Substitutions in a minibinder against a ribosomal protein acetyltransferase

The target is [ribosomal protein bS18]-alanine N-acetyltransferase from Lachnospiraceae, possibly a single domain of it: MDIRILNREDAQEVEALEREAFPDPWSLKSIEGTLEQKNYVNLGVWREGELLGYLFFSCMMDEGEIIRIATAPKERRKGIAKLLFSELKKNCLAQGVDKWMLDVRTGNDAALACYRKLGFCEDGRRKDFYKDPVEDAILMSCELR

The starting design is a minibinder of 71 residues: QFEFVKGQAEFIYEEYRSHDPQFEGYFAEFQAKAAAYRAALGDERLAFERLKSVVRALLVLKKLASRYGYQ

Predicted starting complex, target first:
Amino acid sequence: MDIRILNREDAQEVEALEREAFPDPWSLKSIEGTLEQKNYVNLGVWREGELLGYLFFSCMMDEGEIIRIATAPKERRKGIAKLLFSELKKNCLAQGVDKWMLDVRTGNDAALACYRKLGFCEDGRRKDFYKDPVEDAILMSCELR
Amino acid sequence: QFEFVKGQAEFIYEEYRSHDPQFEGYFAEFQAKAAAYRAALGDERLAFERLKSVVRALLVLKKLASRYGYQ
């Protein structure tokens, strides 16, 4: 398995996985735009030309936000997310970024458990932030040092 | 950097506020953090921390707008 920075040329592979992973997937145009952003760190895990998972991270000053993370449904529980976060941490520390932030649906127990194991703590909540269905967001952060 | 961030937030609000009533509250939050940043301009460390808060508030507006076609 190879982990690398995603390029604009990877956009269609990302879109395909996005449609598998989310009921409300991002458009190809939004994915392309994200892959072109200079302040993003966008990582993918590949096996024999197949994209297994990806992560979008928006870097600003000495902190950043995990904007999107997905693992192919057939590859879940195989450590893909752990690989993505481990590589992101190396990249962030090399760049002087020492804080991660994210928001997550209150009902996403699997993601919450994963983030807590990674060292994220709850900072607050945003009422009715998510739609389809309406749901609160939990705001979380993790200090890398 | 602040003026660029402010311009983006205002553009999103002007273009998308009719799509979702949540834009009112999140733009008000942005404006409050922008005002707090301006009030801190004489204190370099405080201004740095408050600029981060302004950028976070912009990211919330961007996430909301993306539901309605914003790139």
């Amino acid at each position: 398995m190879d982990i690398r920075i995603l390029n604009r040329e990877d956009a269609q592979e990302v879109e395909a996985l996005e449609r598998e992973a989310f009921p409300d997937p991002w458009s190809l145009k939004s994915i392309e735009g994200t892959l072109e952003q200079k302040n993003y760190v966008n990582l993918g895990v590949w096996r024999e030309g197949e994209l297994l998972g990806y992560l979008f991270f928006s870097c600003m000053m000495d902190e950043g936000e995990i904007i999107r993370i997905a693992t192919a449904p057939k590859e879940r529980r195989k450590g893909i997310a752990k690989l993505l976060f481990s590589e992101l941490k190396k990249n962030c520390l090399a760049q002087g970024v020492d804080k991660w932030m994210l928001d997550v649906r209150t009902g996403n127990d699997a993601a919450l458990a994963c983030y807590r194991k990674l060292g994220f703590c709850e900072d607050g909540r945003r009422k009715d932030f998510y739609k389809d269905p309406v749901e609160d967001a939990i705001l979380m952060s993790c200090e890398l040092r | 950097q602040f003026e660029f961030v402010k311009g983006q937030a205002e553009f999103i609000y002007e273009e998308y506020r009719s799509h979702d009533p949540q834009f009112e509250g999140y733009f008000a939050e942005f404006q409050a953090k922008a005002a707090a940043y301006r009030a801190a301009l004489g204190d370099e460390r405080l201004a740095f921390e408050r600029l981060k808060s302004v950028v976070r508030a912009l990211l919330v507006l961007k996430k909301l707008a993306s539901r309605y076609g914003y790139q």

The site spans target strands and loops. It offers nonpolar surface at Met60, Met61, Met101 and Phe129, acidic groups at Asp62, Glu63, Glu65 and Asp103, and basic ones at Lys99, Arg126 and Lys131. The binder meets it mainly through its third helix, with help from the second.

All structures and binding changes here are computed, not measured. Each design is compared with the baseline, the best design so far, which at first is the starting sequence.

Is the Phe48 to Tyr design a poorer binder than the baseline?

Prediction: No, it is a better binder. On the binder's third helix, either ring rests against target Met61 and Asp62, but the tyrosine hydroxyl adds a hydrogen bond to Asp62. That bond may account for the gain in this setting. Tyr48 is carried forward.

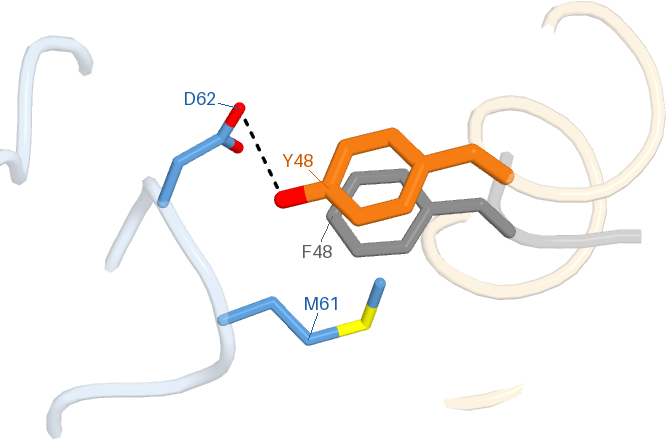
Phe48 to Tyr beside target Met61 and Asp62, with the old side chain gray, the new one orange and the target's residues blue. The close-ups each come from a single predicted structure, whose polar contacts are dashed; the discussion ignores those that don't recur across predictions.

Does Arg67 to Gln make this a better or a worse binder?

Prediction: A better binder. Near the end of the third helix, arginine hydrogen bonds to the backbone of target Phe129. Glutamine keeps that bond, adds one to the backbone of target Lys131, and lies against Tyr130 and Lys131. A neutral amide that both donates and accepts hydrogen bonds plausibly suits this lysine-bearing loop. Elsewhere, binder Lys63 and Leu64 fit more closely against the target, while binder Glu29 loses its salt bridge to target Arg126. Gln67 joins the baseline.

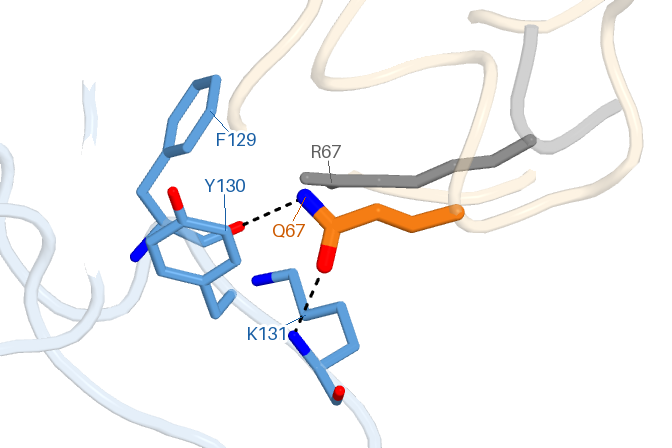
Arg67 to Gln beside target Phe129, Tyr130 and Lys131.

Relative to the baseline, would Tyr68 to Lys be expected to raise or lower binding?

Prediction: Lower it, most likely. The tyrosine, late in the third helix, leans on target Lys131, whereas lysine only grazes target Asp132. Losing the ring's support for the Lys131 side chain is a likely cause. Tyr68 stays.

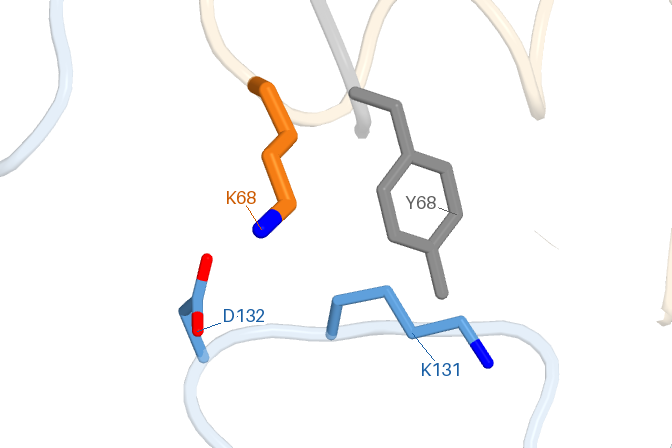
Tyr68 to Lys near target Lys131 and Asp132.

Do Gln22 to Arg, Lys52 to Arg and Lys63 to Asn together render the binder less effective?

Prediction: Yes, far less effective. On the third helix, Lys63 forms salt bridges with target Glu65 and Asp103, which neutral asparagine reduces to hydrogen bonds. Both arginines add contacts: Arg22, on the second helix, reaches target Phe129, and Arg52 pairs with target Glu63 as well as Asp62. The missing charge at 63 is a reasonable suspect, though it is not isolated, and binder Asp20 also loses its salt bridge to target Lys131. The baseline stands.

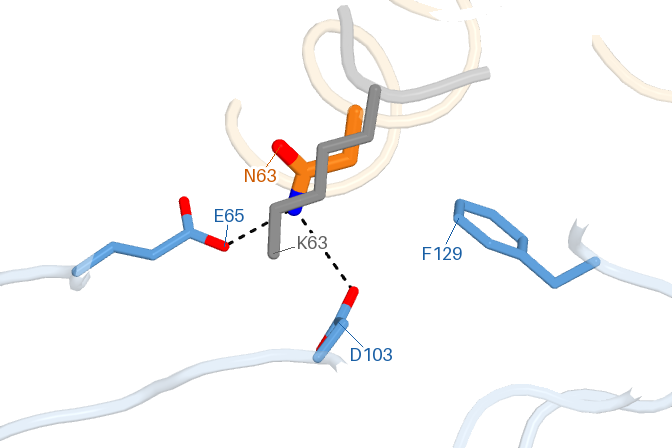
Lys63 to Asn among target Glu65, Asp103 and Phe129.

Would Leu51 to Met, Leu59 to Lys and Tyr68 to Val be a gain or a loss for binding?

Prediction: A loss. All lie on the third helix. Methionine keeps the contact of Leu51 with target Met61. Lys59 trades nonpolar contact with target Met60 for a hydrogen bond to target Ser58, and the short Val68 no longer reaches target Lys131. This fits a preference for a ring at 68, but the other substitutions may contribute. None is kept.

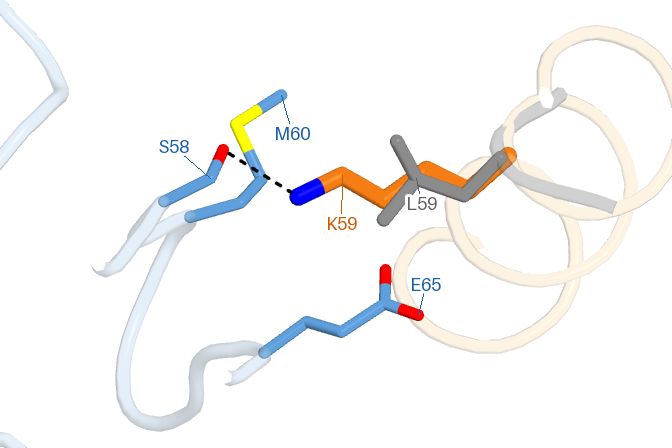
Leu59 to Lys near target Ser58, Met60 and Glu65.

Is a design with Asp20 to Pro, Arg56 to Lys and Gln71 to Ile a poorer binder than the baseline?

Prediction: Yes, a much poorer binder. Proline removes the salt bridge from binder loop residue 20 to target Lys131 and may constrain that loop. On the third helix, Lys56 preserves arginine's pairing with target Glu63, while the terminal residue 71 only brushes target Ser30 in either form. Binder Tyr26 and Val60 also lose touch with target Arg126. Proline may be the main cost, but the effects cannot be separated. The baseline is unchanged.

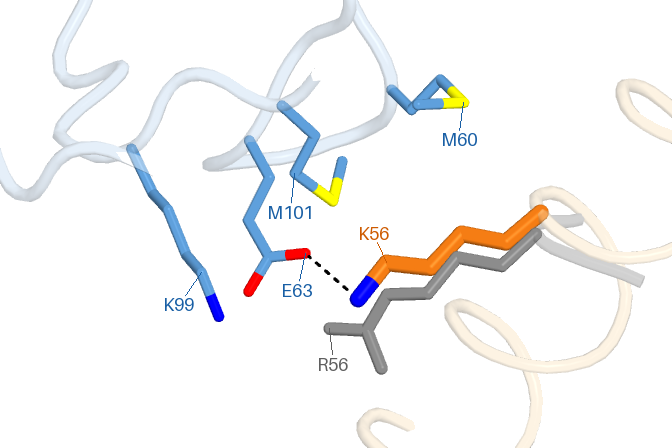
Arg56 to Lys among target Met60, Glu63, Lys99 and Met101.

Do Leu59 to Lys, Val60 to Lys and Lys63 to Asn turn this into a better or a worse binder?

Prediction: A far worse binder. In the baseline's third helix, Leu59 touches target Met60, Val60 sits against target Arg126 and Phe129, and Lys63 pairs with target Glu65 and Asp103. The new design cannot be placed reliably, so its contacts are unknown. Putting a positive charge beside Arg126 while removing one from the acids could well be unfavorable. All three substitutions are dropped.

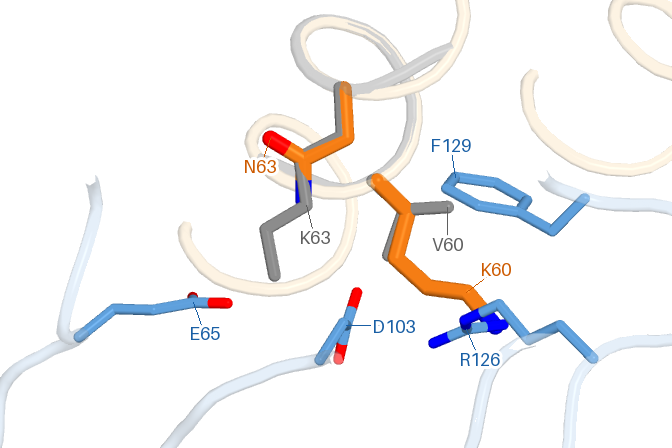
Lys63 to Asn and Val60 to Lys, laid onto the earlier design's pose, with target Glu65, Asp103, Arg126 and Phe129.

Would Tyr26 to Met be expected to raise or lower binding relative to the baseline?

Prediction: Lower it, most likely. From the second helix, tyrosine lies against both target Arg126 and Phe129, and methionine retains only Phe129. Binder Val60 also loses contact with that phenylalanine, although binder Glu29 regains its salt bridge to target Arg126. A broad, rigid ring may support this patch better than a flexible chain. Tyr26 remains.

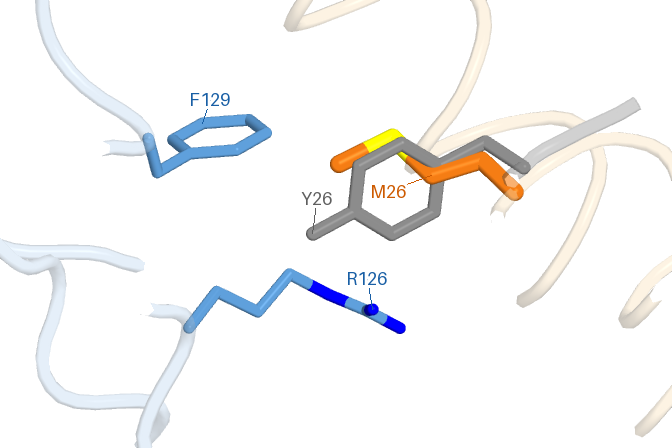
Tyr26 to Met beside target Arg126 and Phe129.

Does Tyr48 to Phe render the binder less effective?

Prediction: No, about equally effective. Both rings cover target Met61 and Asp62. In the present baseline, which includes Gln67, Tyr48 shows no hydrogen bond to Asp62, so removing the hydroxyl presumably costs little. Its earlier benefit seems to depend on context. The baseline keeps Tyr48.

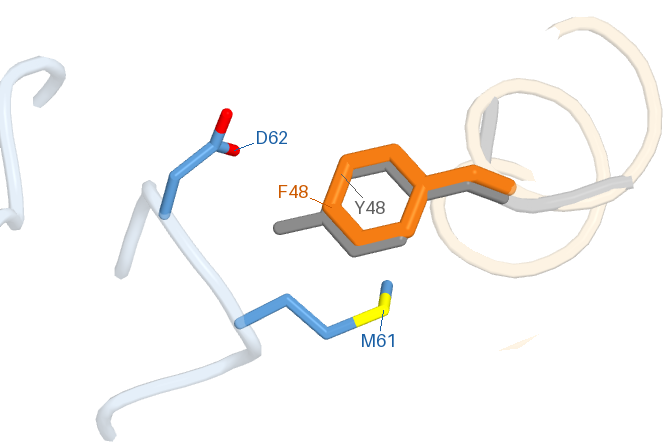
Tyr48 to Phe beside target Met61 and Asp62.

Would Tyr68 to Trp be a gain or a loss for binding?

Prediction: Neither one. Tryptophan rests on target Lys131 as tyrosine does, consistent with either aromatic ring serving here. Binder Leu59 loses contact with target Met60, and binder Gln67 its bond to the target's Phe129 backbone, with no evident net cost. Tyr68 is retained.

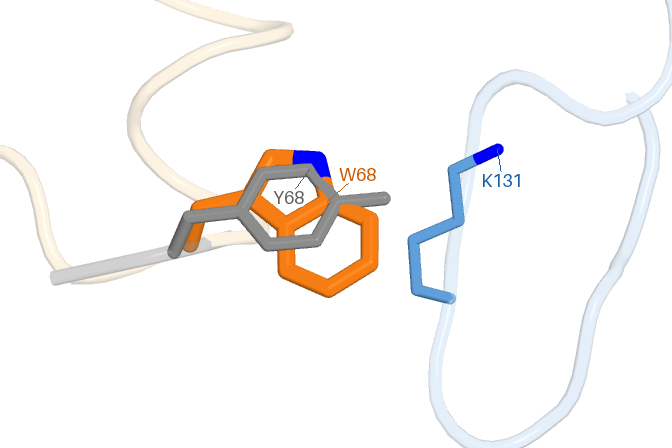
Tyr68 to Trp next to target Lys131.

Is a design with Tyr48 to Arg, Lys52 to Leu and Leu64 to Met a poorer binder than the baseline?

Prediction: Yes, a far poorer binder. Along the third helix, Arg48 still touches target Met61 but leaves Asp62, and Leu52 cannot form lysine's salt bridge to that same aspartate. Met64 meets target Phe129 as leucine does. Releasing Asp62 is a plausible explanation, though no single substitution can be blamed. The baseline holds.

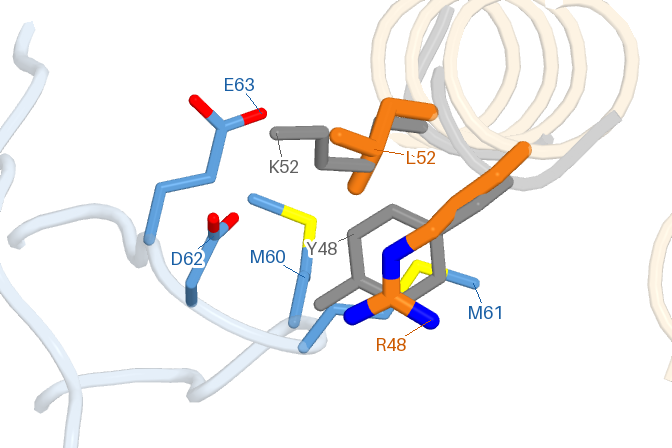
Lys52 to Leu and Tyr48 to Arg along target Met60, Met61, Asp62 and Glu63.

Does Tyr26 to Ala make for a better or a worse binder?

Prediction: A worse binder. Alanine's methyl group makes no lasting contact where the ring meets target Arg126 and Phe129. Binder Leu59 also parts from target Met60, and binder Val60 from target Phe129. As with methionine, the result suggests that the ring helps seat its neighbors. Tyr26 stays.

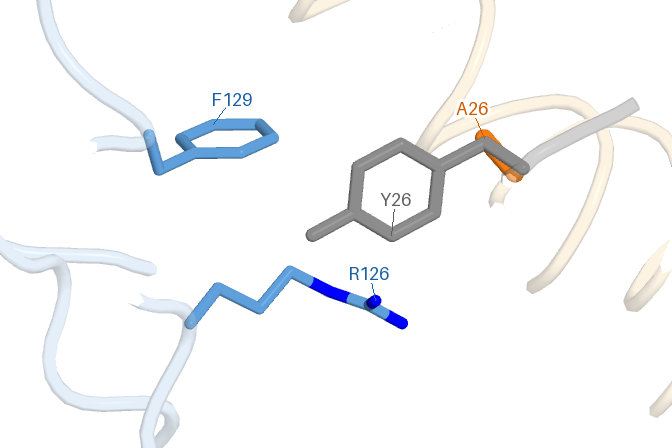
Tyr26 to Ala near target Arg126 and Phe129.

Relative to the baseline, would Tyr48 to Arg, Lys52 to Asn and Lys63 to His raise or lower binding?

Prediction: Lower it sharply, most likely. No dependable arrangement of the complex emerges, so only the old contacts offer clues. The design removes the ring over target Met61 and the lysines that pair with target Asp62, Glu65 and Asp103. Asparagine is neutral and histidine mostly so, which probably makes them poor replacements. Nothing is carried forward.

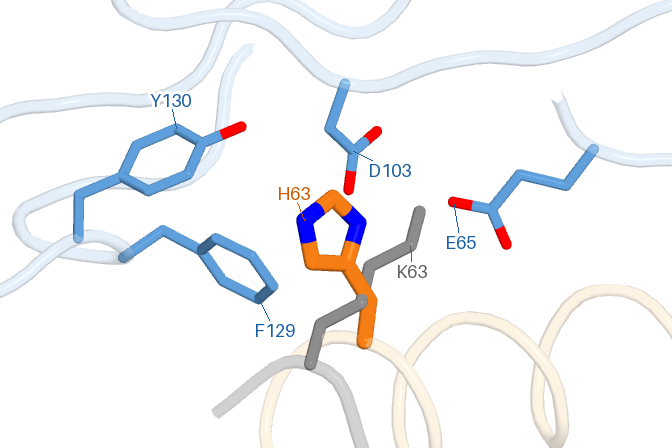
Lys63 to His with target Glu65, Asp103, Phe129 and Tyr130.

Do Leu51 to Ile, Lys52 to Glu and Lys63 to Arg render the binder less effective?

Prediction: Yes, much less effective. The binder's placement is again too uncertain to give new contacts. Glu52 would bring a negative charge toward target Asp62 and Glu63, so repulsion is a reasonable inference. Isoleucine changes the shape facing target Met61, and arginine offers a bulkier cation to target Glu65 and Asp103, so either could also matter. The baseline stands.

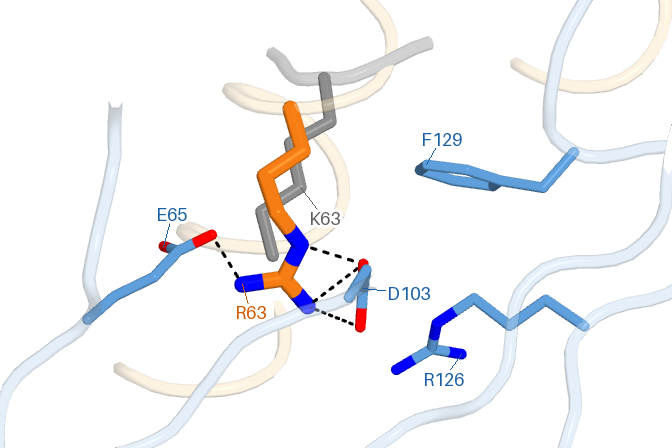
Lys63 to Arg with target Glu65, Asp103, Arg126 and Phe129.

Would Gln22 to Leu, Leu58 to Trp and Leu59 to Arg be a gain or a loss for binding?

Prediction: A gain. On the third helix, Leu58 has no consistent target contact, but the larger tryptophan reaches target Met60. Arg59 leaves that methionine, hydrogen bonds to the side chain and backbone of target Ser58, and forms a salt bridge with target Glu65. On the second helix, Leu22 gives up glutamine's bond to the target's Asp128 backbone and only skims that loop, while Tyr26 loses target Arg126. The new nonpolar and charged contacts may outweigh such losses, but the credit belongs to the set. All three substitutions enter the baseline.

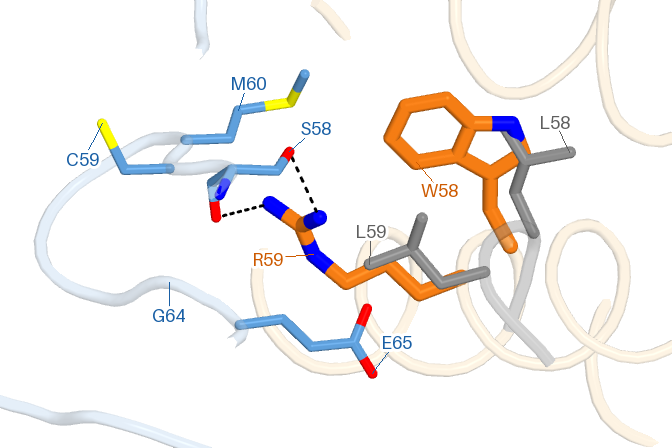
Leu59 to Arg and Leu58 to Trp beside target Ser58, Cys59, Met60, Gly64 and Glu65.

Is the Lys52 to Phe design a poorer binder than this baseline?

Prediction: Yes, a far poorer binder. Lysine lies along target Met61, Asp62 and Glu63 and forms a salt bridge with Asp62. Phenylalanine instead meets target Cys59, Met60, Glu63 and Met101, the binder shifts, and its Tyr48 loses hold of target Asp62. This lone substitution suggests that Lys52 anchors the helix at the acidic turn in a way that nonpolar contact does not replace. Lys52 is kept.

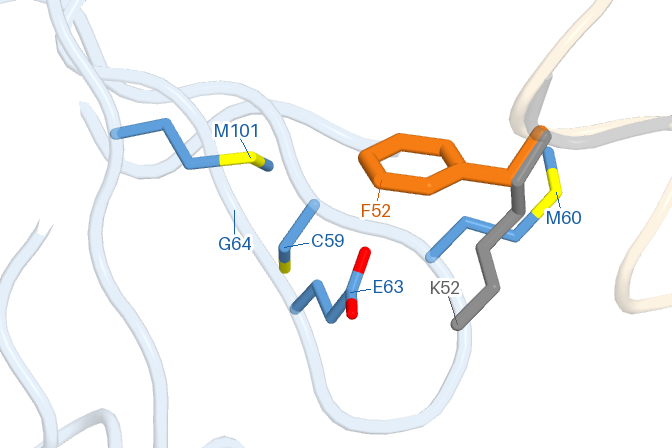
Lys52 to Phe, with the old binder laid onto the new pose, among target Cys59, Met60, Glu63, Gly64 and Met101.

The best design overall carries Gln22 to Leu, Phe48 to Tyr, Leu58 to Trp, Leu59 to Arg and Arg67 to Gln. Its interface is modelled with confidence, and it is predicted to bind far better than the starting design.

Its sequence is: QFEFVKGQAEFIYEEYRSHDPLFEGYFAEFQAKAAAYRAALGDERLAYERLKSVVRAWRVLKKLASQYGYQ

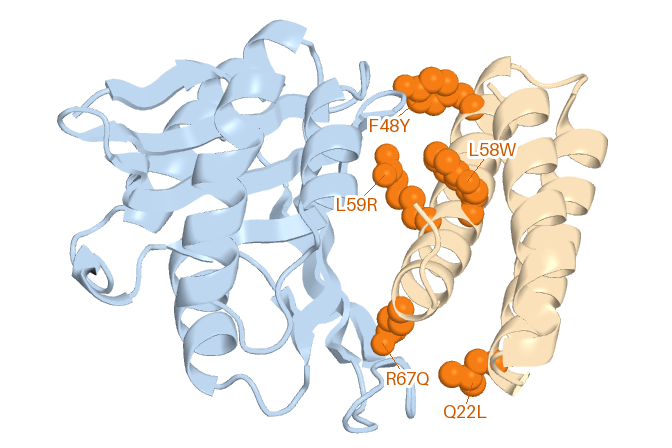
The whole final complex, with the target pale blue, the binder pale orange and side chains that differ from the start as orange spheres.

Against this target, the predictions favor a helix that presents positive side chains to the acidic patch: binder Lys52 to target Asp62, Arg56 to Glu63, Arg59 to Glu65, and Lys63 to Glu65 and Asp103. The evidence is most direct for Lys52, since the others change only in combinations. Nonpolar residues lie between these charges, with binder Leu51, Val55 and Trp58 covering target Met60 and Met61, and binder Val60 and Leu64 meeting target Phe129.

Around that core, the predictions favor tyrosine at binder position 26, tyrosine or phenylalanine at 48, and tyrosine or tryptophan at 68. They prefer glutamine to arginine at 67, where it bonds to the target's loop backbone, and the best design retains Asp20 opposite target Lys131. They disfavor phenylalanine at binder position 52, methionine or alanine at 26, and lysine at 68. Combinations that replace Lys63, remove or reverse the charge at 52, or include Pro20 or Lys60 are also predicted to bind much less well.